# Reading the interface between a minibinder and an L,D-transpeptidase

The starting design is a 63-residue minibinder whose N-terminal loop and two helices rest against an L,D-transpeptidase from Cyanobacteriota. This document describes computed structures and predicted binding effects; nothing in it is measured.

Target: MLPPTPSQAAPRVQSRPAADSPPLQASGFIPVQSAHKVLTTLPLHTPRLVVDLSDRQVYFYHGDQIKASYPVAIGQDGWETPQGTFRVIDRQTYPLWEHPITKELIGNDLRNPLGTRWISFWTDGVHSIGFHGTNRDDSVGQAVSHGCLRMRNADIEALYDSVALGTPVLVRE

Starting design: MRVVNQKADAQALKKFKKIIERVEKEYGKKVTEKQFEEIFDEYFDSDNSSPEELEKLVAKYLN

Predicted starting complex, target first:
């Protein structure tokens, strides 16, 4: 049984956490470990993102388990990153950036402030908000952006590989 | 569908223009188009987004 889905569970072939499940004892009670196993093995692999604006972190979950976390730059006062529940609506490798003044198009180049990946979760039909890399790492973890979530390139590359279109994104304090 | 149109960029440009216009009115002078581009690049390259830092930068060009 090998759908190439996000599975972390003791993969089933590997998925068999049964190897580490204790047998039930005949002592007249149900071990808590067995109850936890039943509760924790069912839909524990659903990927989702939580952006905690107070921590300035994005957490990547499978179900209730945090699988990774990364620092993010968030919107500064007056430029707040929108809060709420969203889904990934667009993903790009080496996104193309247009300079707002000169109109120059910049792609995979160190001058591109979007860095190496783009993952958006909000749009008004014309503009969008999301996660992107950076050409300058020193601002990551600070409230200095104009609303997007800025990440180190290595971190957003890992995040990008972990999510898909439709992945839930919760943005909260 | 390769160009990323960030809402943040549109809003930042609008606020940037407003602040420049306000400082120009205060000084009774205008920046040139070339200076406008230089101020934008310096301000956003420095990762200094505060209105106060932008006001200082514009004032430096107008003095």
């Amino acid at each position: 049984m090998l759908p190439p889905t996000p599975s972390q569970a003791a993969p089933r072939v590997q998925s068999r956490p049964a190897a580490d499940s204790p047998p039930l004892q005949a002592s007249g009670f149900i071990p808590v470990q067995s109850a936890h196993k039943v509760l924790t093995t069912l839909p524990l692999h659903t990927p989702r993102l939580v952006v905690d604006l107070s921590d300035r972190q994005v957490y990547f979950y499978h179900g209730d388990q945090i699988k990774a976390s990364y620092p993010v730059a968030i919107g500064q006062d007056g430029w707040e990153t929108p809060q709420g529940t969203f889904r990934v609506i667009d993903r790009q490798t080496y996104p193309l950036w247009e300079h707002p003044i000169t109109k120059e198009l910049i792609g995979n180049d160190l001058r591109n402030p979007l860095g190496t990946r783009w993952i958006s979760f909000w749009t008004d039909g014309v503009h969008s908000i999301g996660f992107h890399g950076t050409n300058r790492d020193d601002s990551v973890g600070q409230a200095v952006s104009h609303g997007c979530l800025r990440m180190r390139n290595a971190d957003i590359e890992a995040l990008y590989d972990s999510v898909a279109l439709g992945t839930p994104v919760l943005v909260r304090e | 569908m390769r160009v990323v149109n960030q809402k943040a960029d549109a809003q930042a440009l609008k606020k940037f223009k407003k602040i420049i216009e306000r400082v120009e009115k205060e000084y009774g002078k205008k920046v040139t188009e070339k200076q406008f581009e230089e101020i934008f690049d310096e301000y956003f390259d420095s990762d200094n987004s505060s209105p106060e830092e932008l006001e200082k930068l514009v004032a430096k060009y107008l003095n």

Residues numbered up to 63 here are the binder's, and all higher numbers are the target's. The binder's opening stretch forms backbone hydrogen bonds with Leu96 and Ser128. Helix 1 lies against Trp79, His127 and His146, helix 2 covers His99, Pro100 and Ile101, and a later loop reaches Arg150. Each candidate is made from, and compared with, the best design so far, called the working design.

## The N-terminal loop and its neighbours

Problem: What does N5R, in the N-terminal loop, do?

Solution: It is predicted to be advantageous, and is carried forward. Arg5 keeps the contacts of Asn5 with His127 and the Ser128 backbone, and adds a salt bridge to Glu98, which suggests that a long, positive side chain suits this spot. Binder Val3 and Val4 also gain contacts with Glu98.

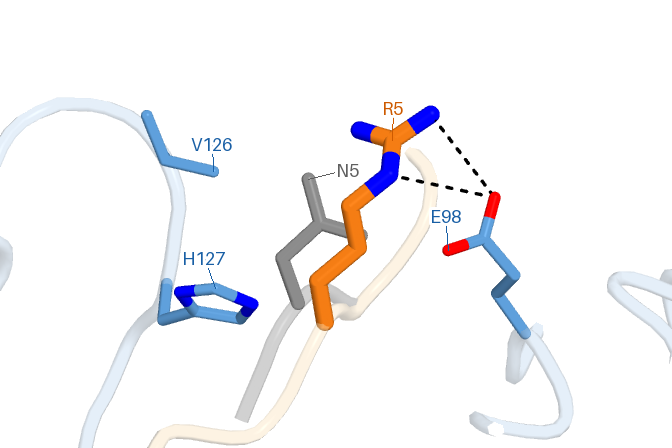
N5R near target Glu98 and His127, with the old side chain gray, the new one orange and target residues blue. In every panel, a dashed line is a polar contact in that particular model; the text follows the consensus of the predictions, so the two can differ.

Problem: How does V4Y fare with S50R, in the loop after helix 2?

Solution: Predicted affinity falls sharply, and the working design stays. Val4 nestles against Leu114 and Trp118, while Ser50 only grazes Gln76. The candidate cannot be placed reliably. Tyrosine may be too large for the valine's niche, but neither edit is tested alone.

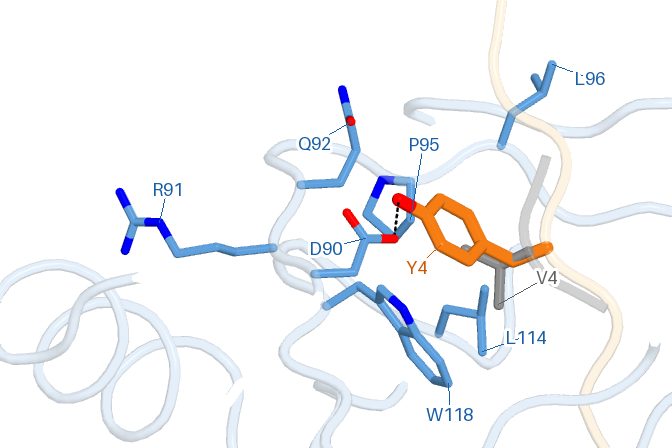
V4Y near target Leu96, Leu114 and Trp118.

Problem: What follows from A8D in helix 1 and D47H in the later loop?

Solution: The pair is predicted to diminish binding and is dropped. Ala8 sits against Gly147 and Cys148, and Asp8 adds hydrogen bonds to the backbone there. His47 meets Asp138, whereas Asp47 brushes Ser139 and Val144. The cost of burying a charge at position 8 might outweigh the new bonds.

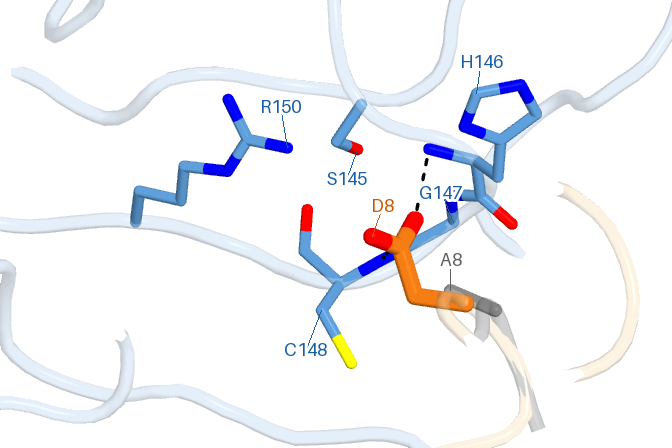
A8D near target His146, Gly147 and Cys148.

## The helices and the loop beyond

Problem: What happens when helix 2 takes F36L and F44W?

Solution: They are predicted to be tolerated, and the working design is unchanged. Leu36 still touches Ile101 and Trp44 still touches His146, so both replacements appear to supply similar hydrophobic packing, although binder Arg2 and Val3 lose some contacts.

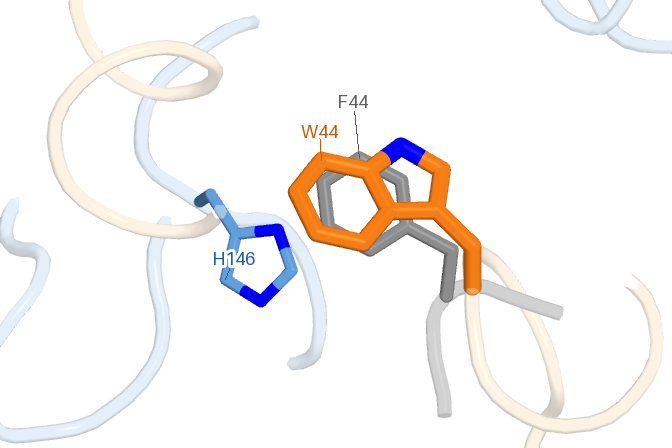
F44W beside target His146.

Problem: How does helix 1 respond to K7I and A12S?

Solution: The combination is predicted to be severely damaging and is set aside. Ile7 retains the packing of Lys7 on Trp122, His127 and Ile129 but cannot pair with Asp124. Ser12 touches Trp79, where Ala12 meets His146. Either edit could be responsible.

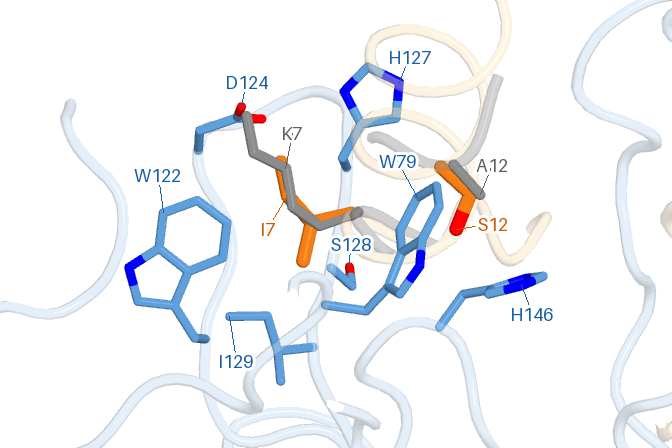
K7I and A12S near target Trp79, Trp122, Asp124 and His146.

Problem: What does S49Y do in the later loop?

Solution: Predicted affinity holds about level, and the edit is not adopted. Ser49 hydrogen-bonds to Gln76, whereas the tyrosine leans on Gln76, Val144 and His146. Packing seems to substitute for the polar contacts in this design.

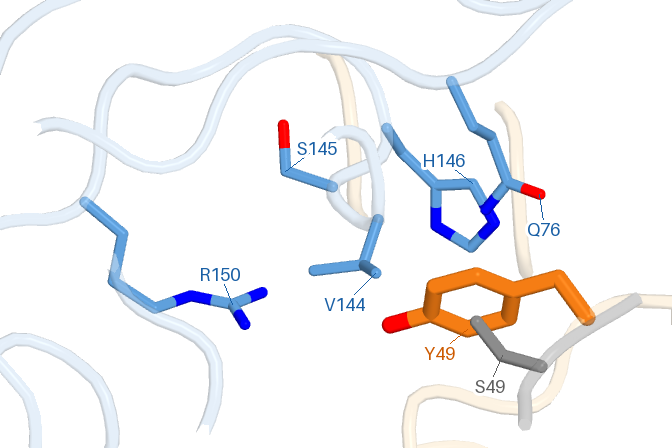
S49Y near target Gln76, Val144 and His146.

Problem: What comes of L13W and F44R, one in each helix?

Solution: Predicted affinity falls, so neither is kept. Leu13 touches Pro100 and Ile101, but the bulkier Trp13 touches only Ile101. Arg44 meets Pro113 instead of His146. Both changes plausibly disturb hydrophobic packing.

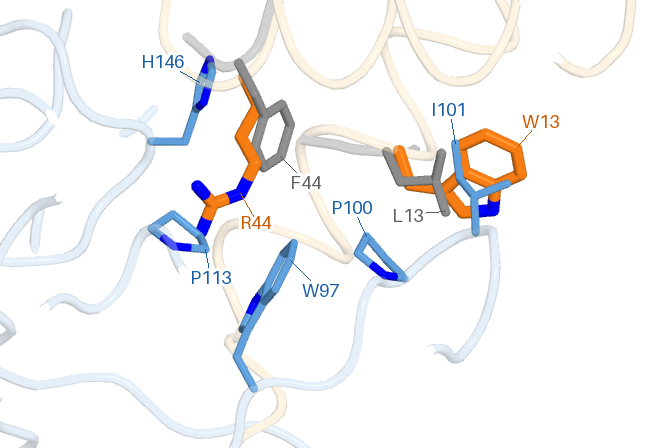
L13W and F44R near target Pro100, Ile101, Pro113 and His146.

Problem: What is the effect of F40L in helix 2?

Solution: It is predicted to diminish binding greatly and is rejected. Phe40 spans His99, Pro100 and Ile101, and with leucine no dependable binding arrangement emerges. Hydrophobicity alone appears insufficient: this patch probably needs the broad, flat ring.

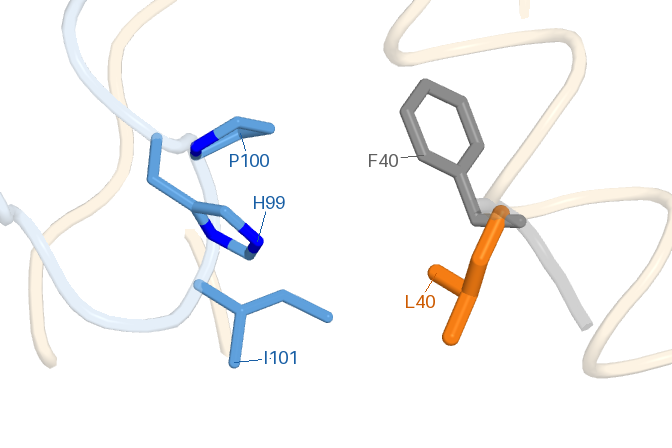
F40L near target His99, Pro100 and Ile101.

## The target's Gln92 to Leu105 stretch and surrounding loops

Problem: How do M1Q at the N-terminus and D9A in helix 1 fare?

Solution: They are predicted to boost binding substantially, and both enter the working design. Met1 hardly reaches Gln92, while Gln1 hydrogen-bonds to it and to the Tyr94 backbone, and rests on Leu96. Ala9 stays against Pro100 but gives up the aspartate's hydrogen bond to Trp97, which binder Gln6 takes over. Anchoring the terminus and removing a charge beside proline may both help.

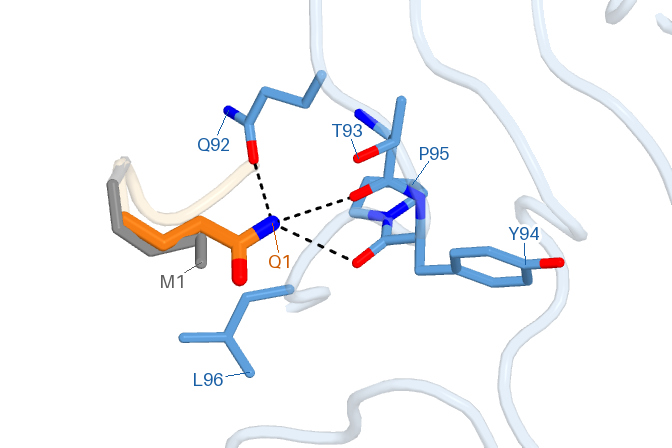
M1Q near target Gln92, Tyr94 and Leu96.

Problem: What does S49Y do in this working design?

Solution: Here it is predicted to be severely damaging, and is discarded. Ser49 now makes only glancing contact with Gln76, yet the tyrosine candidate has no reliable placement. The contacts do not explain why the same edit behaves so differently.

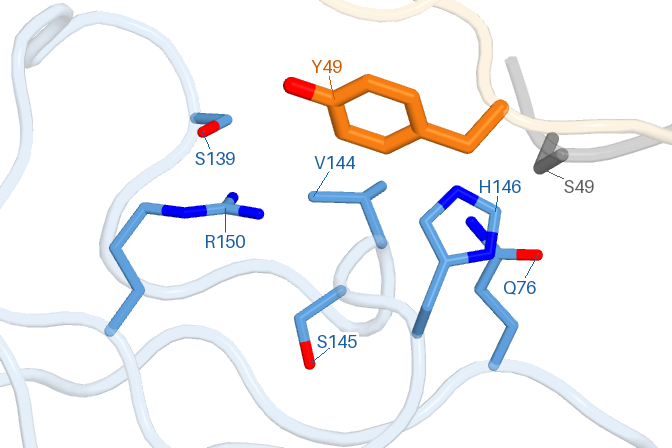
S49Y laid onto the earlier design's pose, near target Gln76, Val144 and His146.

Problem: What happens with F40A and D45E in helix 2?

Solution: Predicted affinity drops steeply, and the working design stands. Ala40 holds Ile101 but loses His99 and Pro100. Glu45 reaches further than the loosely engaged Asp45 and forms a salt bridge with Arg111, while binder Lys7 loses its bridge to Asp124. Given F40L, the missing ring is the likelier cause.

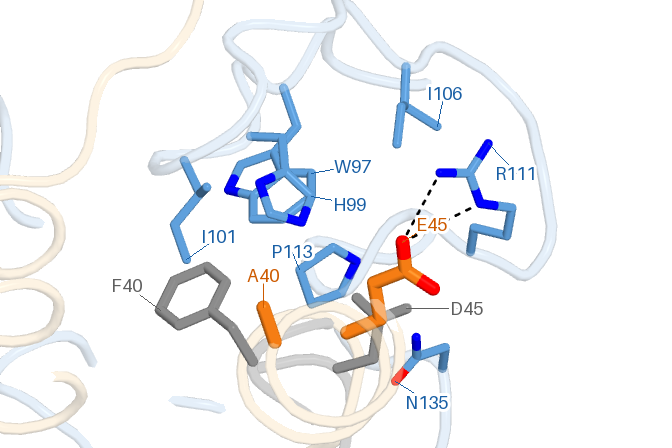
F40A and D45E near target His99, Ile101 and Arg111, with the old binder laid onto the new pose.

Problem: What does V3A do in the N-terminal loop?

Solution: It is predicted to be highly damaging and is not kept. Val3 presses against Glu98 and Leu105, which the shorter alanine scarcely reaches. Binder Tyr43 and Phe44 also lose contacts, suggesting effects beyond the edited site.

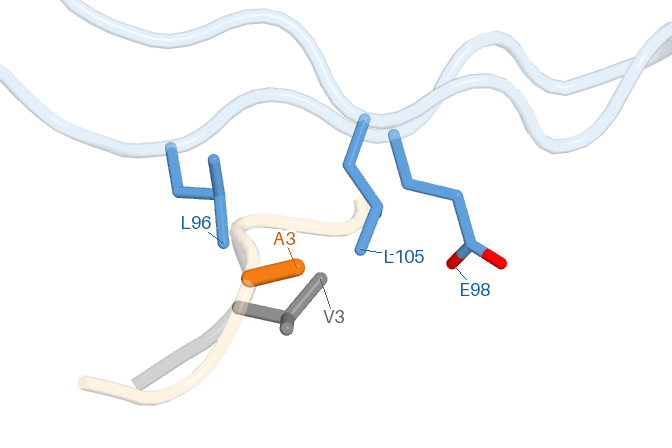
V3A near target Leu96, Glu98 and Leu105.

Problem: What if V3A comes with E37V in helix 2?

Solution: Predicted affinity rises, and both edits are carried forward. Ala3 again makes little contact, but Val37 lies against Ile101 and Thr102, where Glu37 meets only Thr102. Comparison with the previous candidate credits E37V, probably because a nonpolar side chain suits Ile101 better than a carboxylate does.

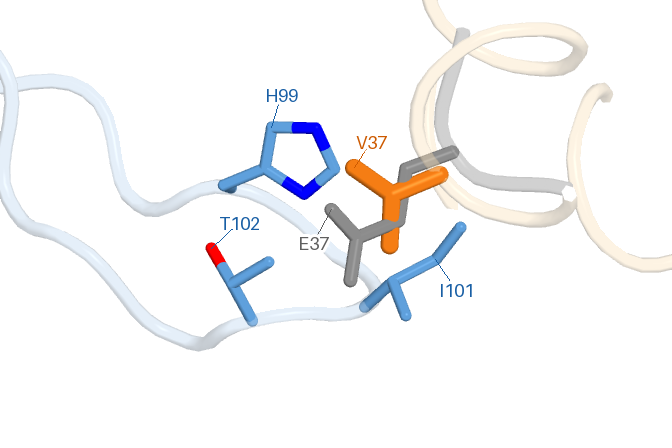
E37V near target His99, Ile101 and Thr102.

## Helix 1 and the flanking contacts

Problem: How does A12L fare in helix 1?

Solution: It is predicted to diminish binding sharply and is left out. Ala12 sits against His146, whereas Leu12 finds no stable partner. The binder shifts, and Gln1 exchanges its bonds around Gln92 for contacts with Thr123 and Ser128. Leucine may fit poorly in the alanine's space.

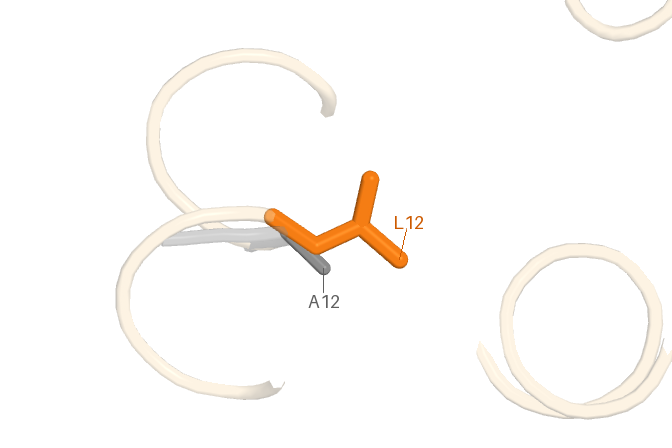
A12L with the old binder laid onto the new pose and no target residue close enough to draw.

Problem: What about A12L together with S49Y?

Solution: The pair is predicted to be damaging, though less so than A12L alone, and is dropped. Leu12 now touches Trp79 as well as His146, and Tyr49 trades the serine's hydrogen bond with Gln76 for a bond and packing with His146. Tyrosine seems to offset part of leucine's cost.

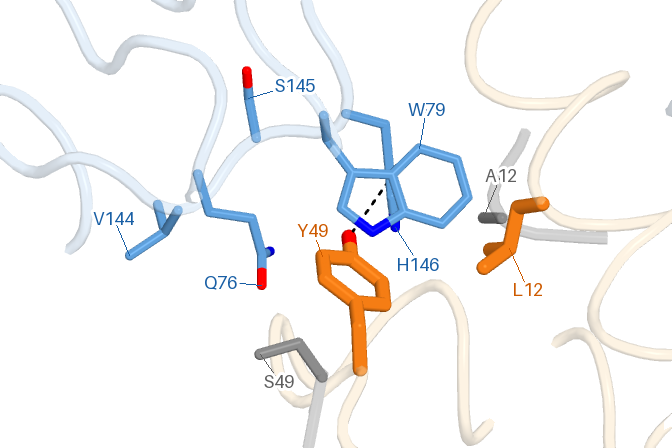
A12L and S49Y near target Gln76, Trp79 and His146.

Problem: What follows from A12L with R2N in the N-terminal loop?

Solution: Predicted affinity falls steeply, and neither edit is retained. Leu12 again touches Trp79 and His146. Asn2 keeps the arginine's backbone bond to Gln92 but loses its salt bridge with Asp90. Since A12L is costly alone, the share due to R2N is unclear.

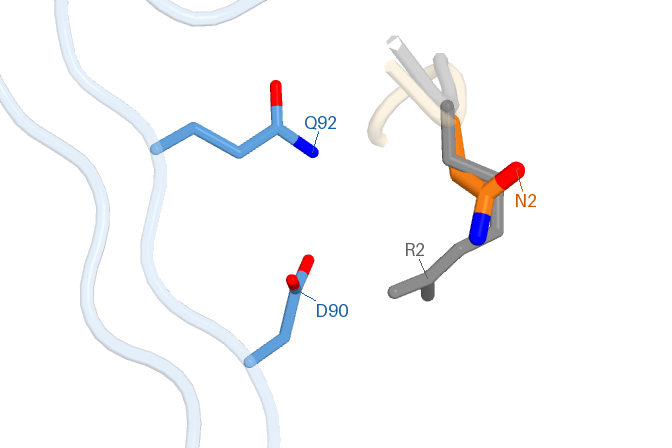
R2N near target Asp90 and Gln92.

Problem: What do Q6M and K7Y do where the loop enters helix 1?

Solution: They are predicted to be tolerated, without displacing the working design. Met6 replaces the hydrogen bonds of Gln6 to Trp97 and His132 with packing on Trp97, and still touches Leu114. Tyr7 preserves the lysine's packing without its bridge to Asp124. That bridge thus appears dispensable here, and its loss alone may not explain the earlier K7I and A12S result.

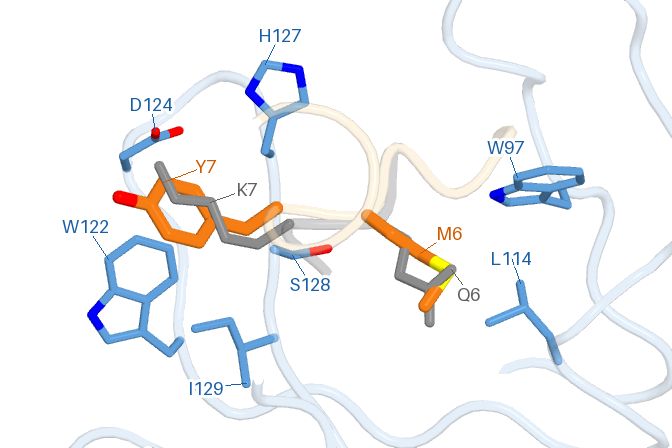
Q6M and K7Y near target Trp97, Leu114, Trp122 and Asp124.

Problem: How does A3G fare with D41A in helix 2?

Solution: Together they are predicted to be severely damaging, and are rejected. Ala3 makes only faint contacts and Asp41 hydrogen-bonds to His99; without them, the model finds no convincing placement. Glycine's flexibility, the missing carboxylate or both could be the cause.

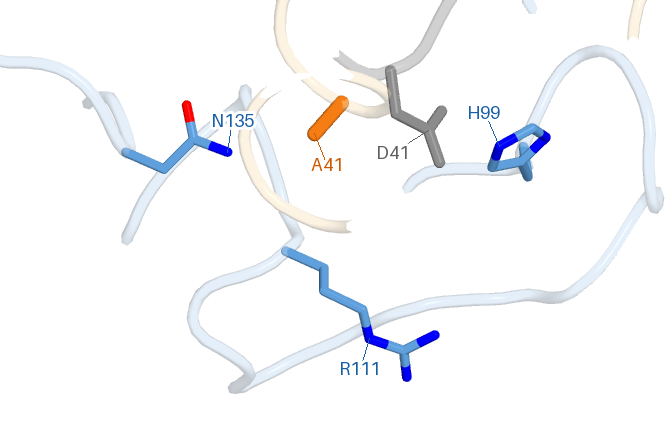
D41A near target His99, Arg111 and Asn135.

## What the target favors

The best design carries M1Q, V3A, N5R, D9A and E37V. Its interface is modelled with confidence, and its predicted binding is far better than that of the starting design.

Final design: QRAVRQKAAAQALKKFKKIIERVEKEYGKKVTEKQFVEIFDEYFDSDNSSPEELEKLVAKYLN

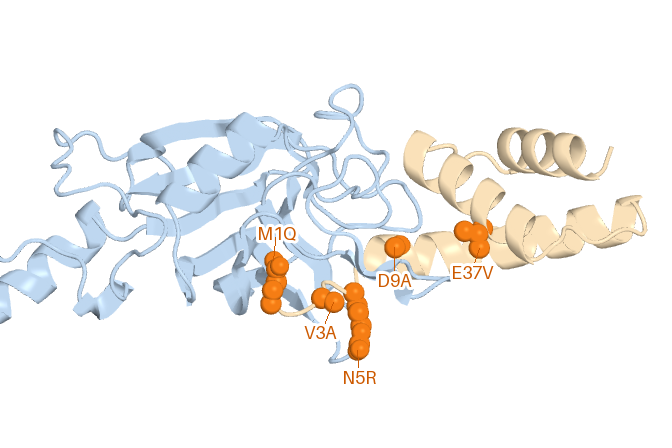
The final complex, with the target pale blue, the binder pale orange and side chains that differ from the start as orange spheres.

The predictions favor an N-terminal loop held by backbone bonds to target Leu96, Glu98 and Ser128, with the positive Arg5 facing Glu98. They favor Gln1 near Gln92 together with a small, uncharged Ala9, a pair tested only jointly. Positions 6 and 7 accept either their original polar residues or methionine and tyrosine together.

Over the target's His99 to Thr102 patch, the predictions favor the aromatic Phe40 and nonpolar Val37, with hydrophobic residues at 36 and 44 nearby. Val4, Ala8, Leu13 and Asp41 are prudent to keep, though each is changed only alongside another edit.

The clearest things to avoid are shrinking Phe40, enlarging Ala12 to leucine and shortening Val3 without E37V. Tyrosine at 49 depends on its context, and new hydrogen bonds or salt bridges do not by themselves ensure better predicted binding.